Nanobody mutations against a DivIVA domain-containing protein

The binder covers a surface where a proline-rich loop, short strands and a helix meet, mixing hydrophobic side chains with arginines and aspartates. This surface belongs to the target, a DivIVA domain-containing protein from Streptomycetaceae. All structures and binding outcomes here are predictions from modeling, not measurements.

Target sequence: MADDFRGFEIARRGYDRAQVDDYLARLSTGTPHGTPPVFDIVRRGYDRTQVDARIAQLLNGGAGR

Starting nanobody: EVQLVESGGGLVQAGDSLRLSCTASGRTLSTRNVAWFRQAPGKEREFVSVILGLFNATDYADSVRGRFSISADSAKNTVYLQMNSLKPEDTAVYYCAVDELSPFVLVRSEDGYDHWGQGTQVTVSS

Numbering is sequential along each chain, with no antibody scheme applied. The nanobody's CDR2 rests on target Pro36, while CDR3 spans the loop, the strands and the helix around target Arg48 and Asp52. Every mutation is in the binder, and each design is made from and compared with the running best, initially the starting nanobody.

Design 1. Problem: Could you say whether Phe104His is likely to hurt the interaction with the target? Solution: No, the predicted interaction stays about the same, and the mutation is not kept. Like phenylalanine, this CDR3 histidine packs against target Asp52, Ile55 and Ala56 and hydrogen-bonds to Asp52 through its backbone. Its extra hydrogen bond to Asp52 may just offset a less hydrophobic ring.

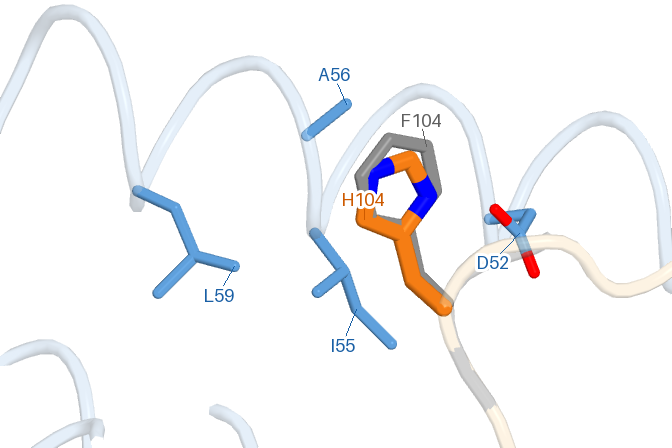
Phe104His beside target Asp52, Ile55, Ala56 and Leu59, with the old side chain gray, the new one orange and target residues blue. In every panel, a dashed line is a polar contact in that particular model; some don't hold up in repeat predictions, and the text doesn't count them.

Design 2. Problem: What is the predicted effect of Ala57Asn, Gly112Asp and Asp114Tyr on binding? Solution: Negative, and strongly so. No reliable complex emerges. Previously, binder Ala57 in CDR2 touched target Pro36, while in CDR3 the Gly112 backbone hydrogen-bonded to target Arg48 and Asp114 formed a salt bridge with target Arg13. Any of these changes could be responsible.

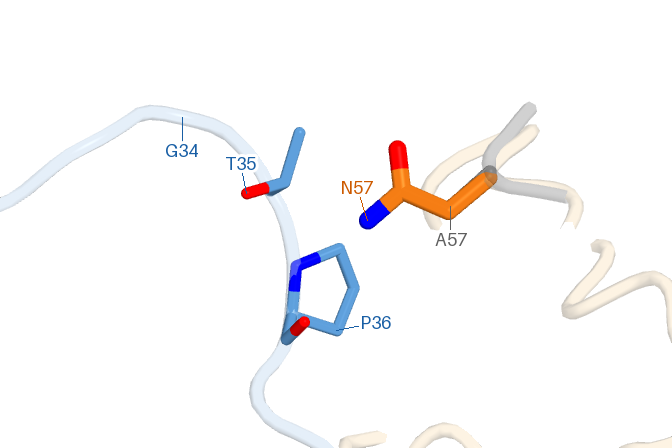
Ala57Asn, laid onto the earlier pose, near target Gly34, Thr35 and Pro36.

Design 3. Problem: Identify the impact of Gly112Lys on binding strength. Solution: Predicted strength falls sharply, and the binder's placement becomes uncertain. Glycine lets the backbone approach target Arg48. A long, positive lysine may both crowd this spot and repel the arginine.

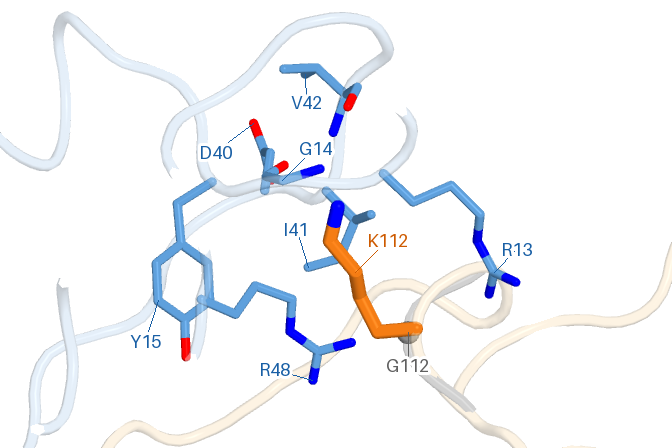
Gly112Lys, laid onto the earlier pose, near target Arg13, Tyr15, Ile41 and Arg48.

Design 4. Problem: Do Pro103Tyr, Val107Thr and Asp111Glu together give a gain of affinity? Solution: Yes, predicted affinity improves, and this becomes the running best. Replacing binder Pro103 frees a backbone NH, and packing on target Asp52 gives way to a backbone hydrogen bond. Valine at 107 packed on target Ile41; threonine hydrogen-bonds to the backbone of target Phe39. The longer Glu111 still touches Ile41 and forms a salt bridge with target Arg13 in place of a backbone hydrogen bond. These CDR3 gains apparently outweigh losses elsewhere, including binder Ser102's bond to target Arg48, but no single mutation can be credited.

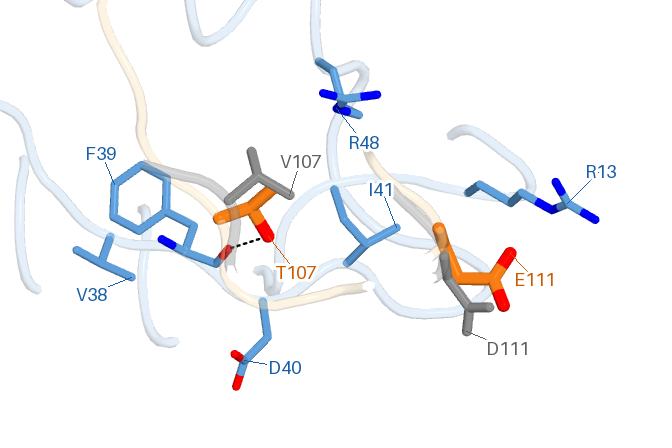
Asp111Glu and Val107Thr with target Arg13, Phe39, Ile41 and Arg48.

Design 5. Problem: If Ala57Pro and Tyr103Trp were the only differences from the running best, would binding remain the same? Solution: No, it is predicted to decrease greatly. Binder Pro57 still touches target Pro36, and Trp103 keeps the backbone bond to target Asp52 while adding packing on Asp52, Ala53 and Ala56. However, binder Leu52 leaves target Pro36. Proline may distort CDR2, though the contacts hardly explain so large a drop.

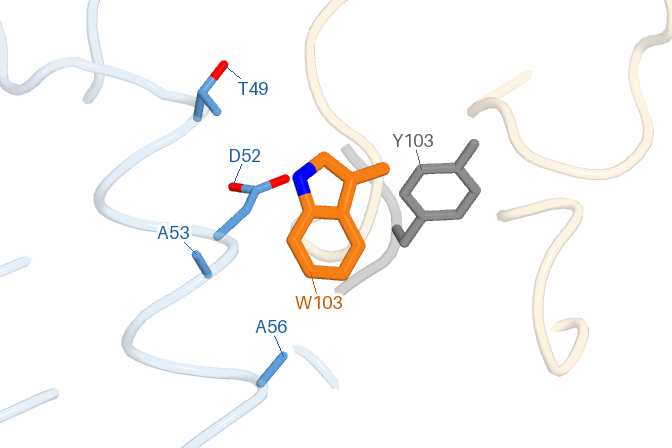
Tyr103Trp beside target Thr49, Asp52, Ala53 and Ala56.

Design 6. Problem: Is Leu106Trp likely to hurt the interaction? Solution: No, it is predicted to help, and it joins the running best. This CDR3 residue keeps its backbone pairing with target Pro37 and Phe39 and its packing on Val38, and now also reaches Pro36. A broad aromatic ring plausibly suits that proline's nonpolar face. Binder Ala57 leaves Pro36, but binder Ser102 and Val105 gain contacts with target Asp52, and Val105 also packs on Pro37.

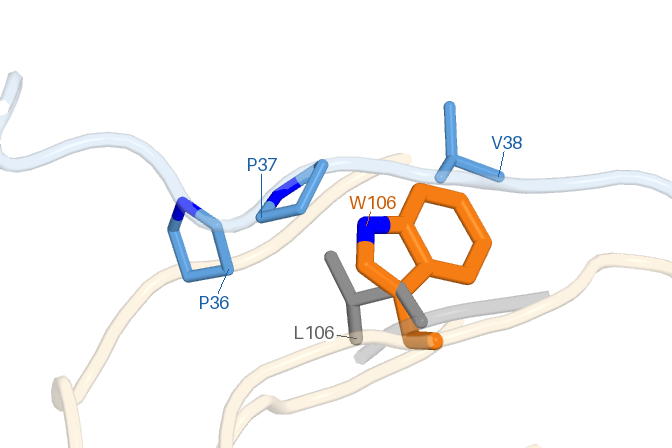
Leu106Trp with target Pro36, Pro37 and Val38.

Design 7. Problem: What is the expected effect of Phe104Asn on binding? Solution: Negative, by a wide margin, with no dependable pose. Binder Phe104 lay against Asp52 and Ala56 of the target helix. Since histidine was tolerated earlier, the trouble is probably loss of the ring more than polarity itself.

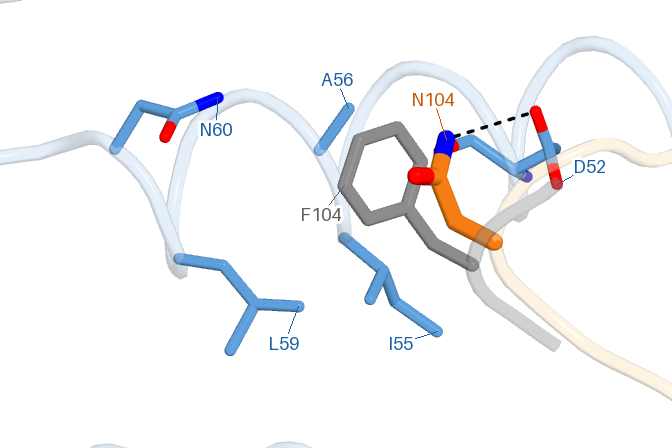
Phe104Asn near target Asp52, Ile55, Ala56 and Leu59.

Design 8. Problem: Identify the impact of Phe104His, Trp106Ile and Ser109Leu on binding strength. Solution: Predicted strength drops steeply, and the complex cannot be modeled with confidence. Histidine at 104 was neutral in the starting nanobody, so suspicion falls more on the other mutations. Isoleucine lacks the ring that covered target Pro36, and leucine may be too bulky where binder Ser109 met target Ile41.

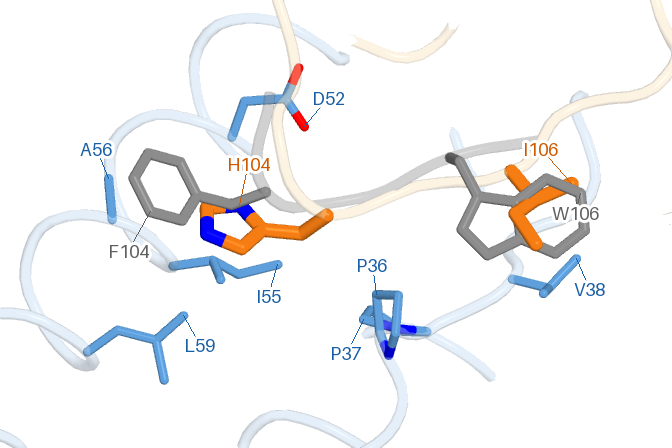
Phe104His and Trp106Ile with target Pro36, Val38, Asp52 and Ala56.

Design 9. Problem: Are Leu52Pro and Ser102Ala a gain-of-affinity pair? Solution: No, they greatly reduce predicted affinity and leave the pose unresolved. Binder Leu52 in CDR2 packed on target Pro36, and Ser102 hydrogen-bonded to target Tyr15 while touching Asp52. Proline may strain CDR2, and alanine has no hydroxyl to offer; either could matter.

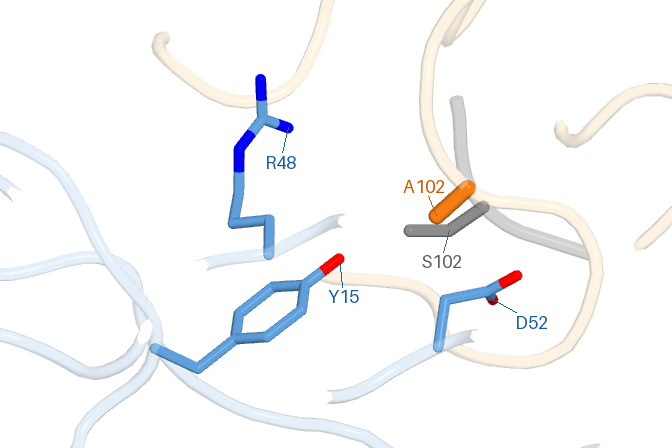
Ser102Ala near target Tyr15, Arg48 and Asp52.

Design 10. Problem: With Phe55Pro as the only difference from the running best, would binding remain the same? Solution: No, a large decrease is predicted. Both residues at this CDR2 position touch target Pro36, so the contacts do not explain it. Proline may offer too little surface or bend the loop unfavorably.

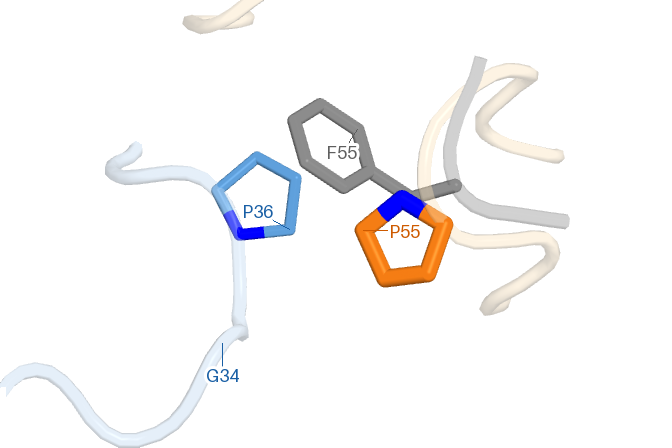
Phe55Pro beside target Gly34 and Pro36.

Design 11. Problem: Could you say whether Thr28Ser and Phe55Tyr are likely to hurt the interaction? Solution: No, predicted binding is about the same, and neither is carried forward here. Binder position 28 in CDR1 has no lasting target contact with either residue. Tyrosine preserves the aromatic ring on target Pro36, and its hydroxyl gains no target partner.

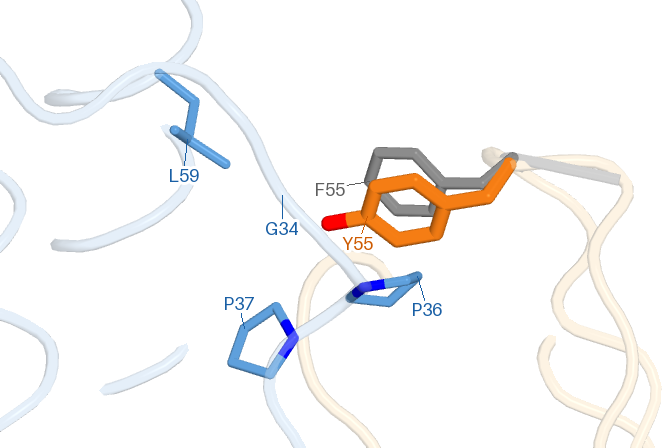
Phe55Tyr with target Gly34, Pro36, Pro37 and Leu59.

Design 12. Problem: How are Leu101Phe and Trp106Leu predicted to affect binding? Solution: Negatively. In CDR3, Phe101 keeps leucine's packing on target Arg48 and adds Thr49. Leu106 retains its backbone pairing but no longer reaches target Pro36, and the contacts that binder Ser102 and Val105 gained in design 6 vanish. Undoing that mutation probably contributes to the decline.

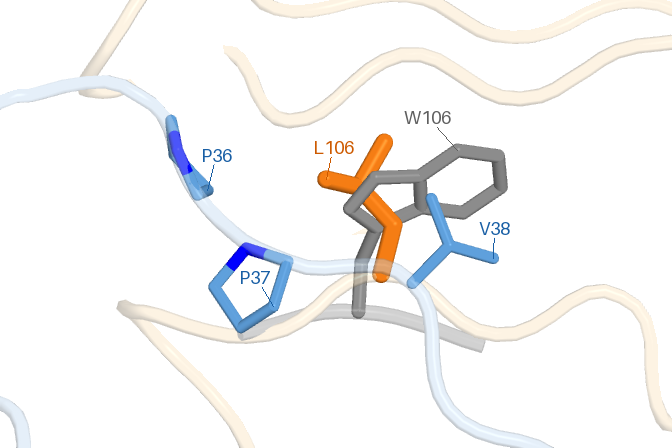
Trp106Leu beside target Pro36, Pro37 and Val38.

Design 13. Problem: Identify the impact of Leu101Tyr and Trp106Leu on binding strength. Solution: Predicted strength decreases greatly. The losses around binder Leu106 recur, although Phe104 gains packing on target Ile55 and Leu59. Tyr101 touches target Arg48 but not Thr49. Only a hydroxyl separates this design from design 12, suggesting that position 101 accommodates the polar group poorly.

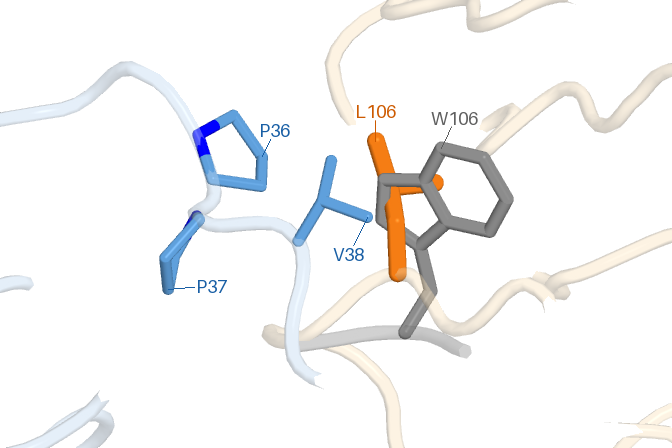
Trp106Leu with target Pro36, Pro37 and Val38.

Design 14. Problem: Do Phe104Trp and Thr107Tyr give a gain of affinity? Solution: No, predicted affinity is far lower, and no convincing pose is found. Binder Phe104 fitted against the target helix, while Thr107 bonded to the backbone of target Phe39 and packed on Ile41. Either larger ring may overfill its site, and tyrosine's distant hydroxyl is unlikely to replace threonine's.

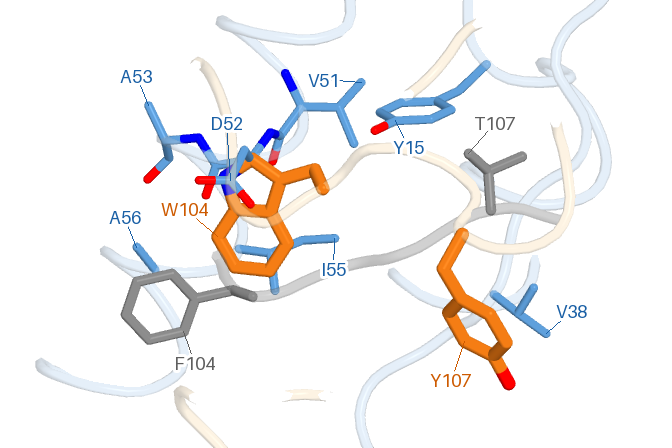
Phe104Trp and Thr107Tyr, laid onto the earlier pose, near target Tyr15, Val38, Asp52 and Ala56.

Design 15. Problem: If only Leu101Tyr and Trp106Phe distinguished a design from the running best, would binding remain the same? Solution: No, it is predicted to fall sharply, with the binder's position in doubt. Phenylalanine offers less surface than tryptophan to target Pro36 and Val38. Yet Tyr101, replacing the leucine on target Arg48, also fared badly in design 13, so Phe106 cannot be singled out.

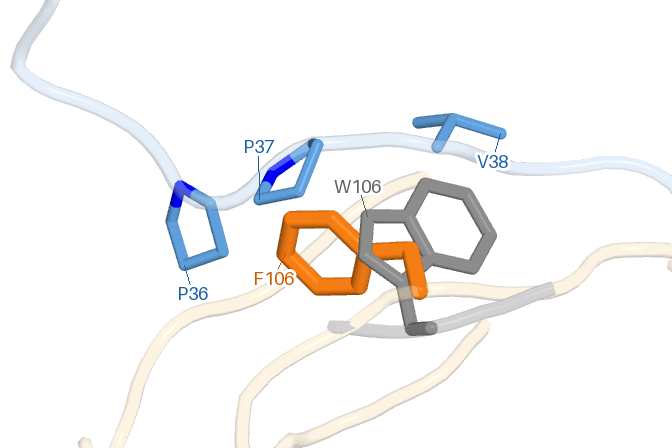
Trp106Phe near target Pro36, Pro37 and Val38.

Design 16. Problem: Are Leu101Asp and Ser102Ile likely to hurt the interaction? Solution: Yes, the predicted harm is severe, and no trustworthy complex forms in the model. Aspartate could in principle pair with target Arg48, but it gives up leucine's nonpolar packing. Isoleucine adds bulk beside target Asp52 and cannot supply serine's hydrogen bond to target Tyr15.

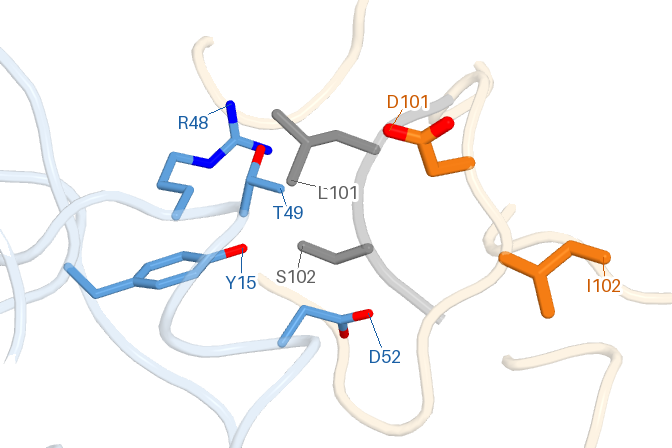
Leu101Asp and Ser102Ile, laid onto the earlier pose, near target Tyr15, Arg48, Thr49 and Asp52.

Design 17. Problem: What is the predicted effect of Ser102Asn, Arg108Ala and Gly112Ser? Solution: Negative, heavily so, and the pose is uncertain. Alanine removes the long CDR3 side chain that lay on target Val38. The other mutations enlarge small residues beside target Tyr15 and Arg48. Every replacement of binder Ser102 or Gly112 so far accompanies a large predicted loss, hinting at tight spaces.

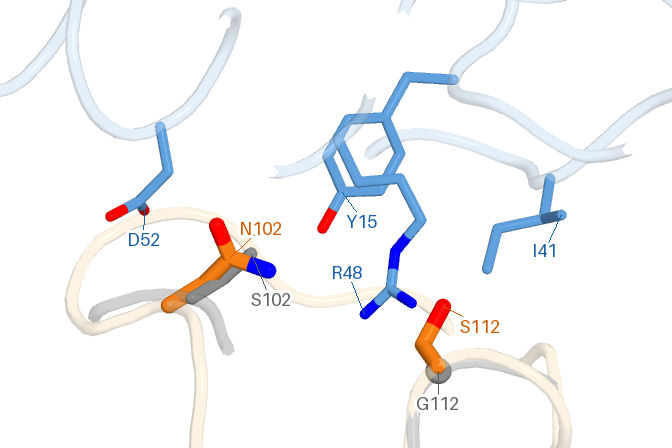
Ser102Asn and Gly112Ser, laid onto the earlier pose, near target Tyr15, Ile41, Arg48 and Asp52.

Design 18. Problem: Identify the impact of Asp99Glu, Tyr103Lys and Glu111Gly on binding strength. Solution: Predicted strength is much reduced, without a reliable binding arrangement. Glycine cannot keep binder Glu111's salt bridge to target Arg13 or its packing on Ile41. Lengthening Asp99 in CDR3 may misalign its salt bridge to target Arg48. Lysine could in principle retain Tyr103's backbone bond to target Asp52, but the individual effects remain unknown.

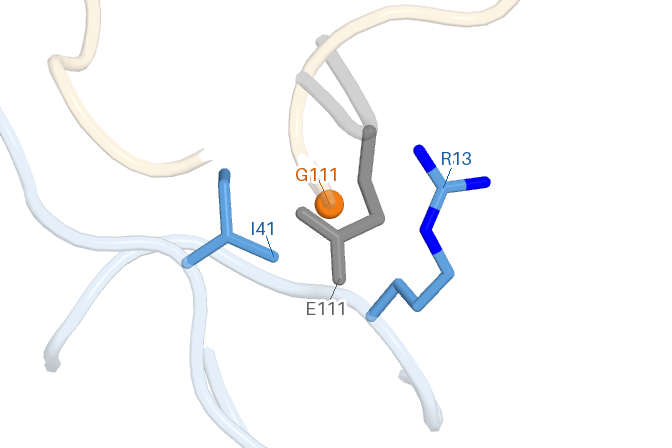
Glu111Gly near target Arg13 and Ile41.

Design 19. Problem: Are Phe55Tyr and Asp114Ala a gain-of-affinity pair? Solution: Yes, predicted affinity improves, and both enter the running best. Binder Tyr55 packs on target Pro36 as phenylalanine did. Asp114 had already lost its original salt bridge, and alanine makes no steady target contact either, so contacts do not explain the gain. The neutral design 11 points toward Asp114Ala, perhaps acting through CDR3's shape, but it is not tested alone.

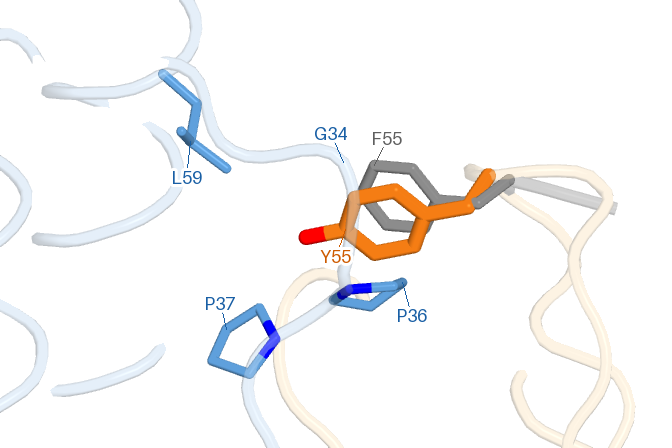
Phe55Tyr beside target Gly34, Pro36, Pro37 and Leu59.

Design 19 is the overall best, carrying Phe55Tyr, Pro103Tyr, Leu106Trp, Val107Thr, Asp111Glu and Asp114Ala. Its predicted binding is far better than the starting nanobody's, although its modeled interface is only moderately confident.

Final nanobody: EVQLVESGGGLVQAGDSLRLSCTASGRTLSTRNVAWFRQAPGKEREFVSVILGLYNATDYADSVRGRFSISADSAKNTVYLQMNSLKPEDTAVYYCAVDELSYFVWTRSEEGYAHWGQGTQVTVSS

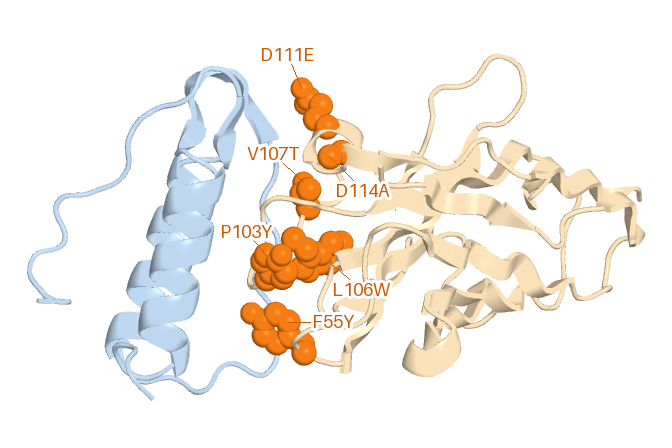
The final complex, with the target pale blue, the binder pale orange and side chains that differ from the start as orange spheres.

The predictions favor a binder whose CDR3 pairs backbone to backbone with target Pro37 and Phe39 and whose hydrophobic side chains surround target Pro36. Tryptophan at binder 106 is the one individually demonstrated predicted gain, accompanied by leucine at 52 and an aromatic ring at 55. Against the target helix, they favor leucine at binder 101, a medium-sized ring at 104, and backbone hydrogen bonds from 103 through 105 to target Asp52. Binder Val105, never varied, packs among target Tyr15, Pro37, Phe39 and Ile55.

The favored polar contacts are binder Asp99 with target Arg48, binder Glu111 with target Arg13, and small hydroxyl side chains at binder 102 and 107 for target Tyr15 and the Phe39 backbone, though none is tested in isolation. Glycine is favored at binder 112. The predictions argue most directly against lysine at 112, asparagine at 104 and proline at 55. From combined mutations, they also caution against other CDR2 prolines, tyrosine at 101, a smaller residue at 106, and added bulk at 102, 107 or 109.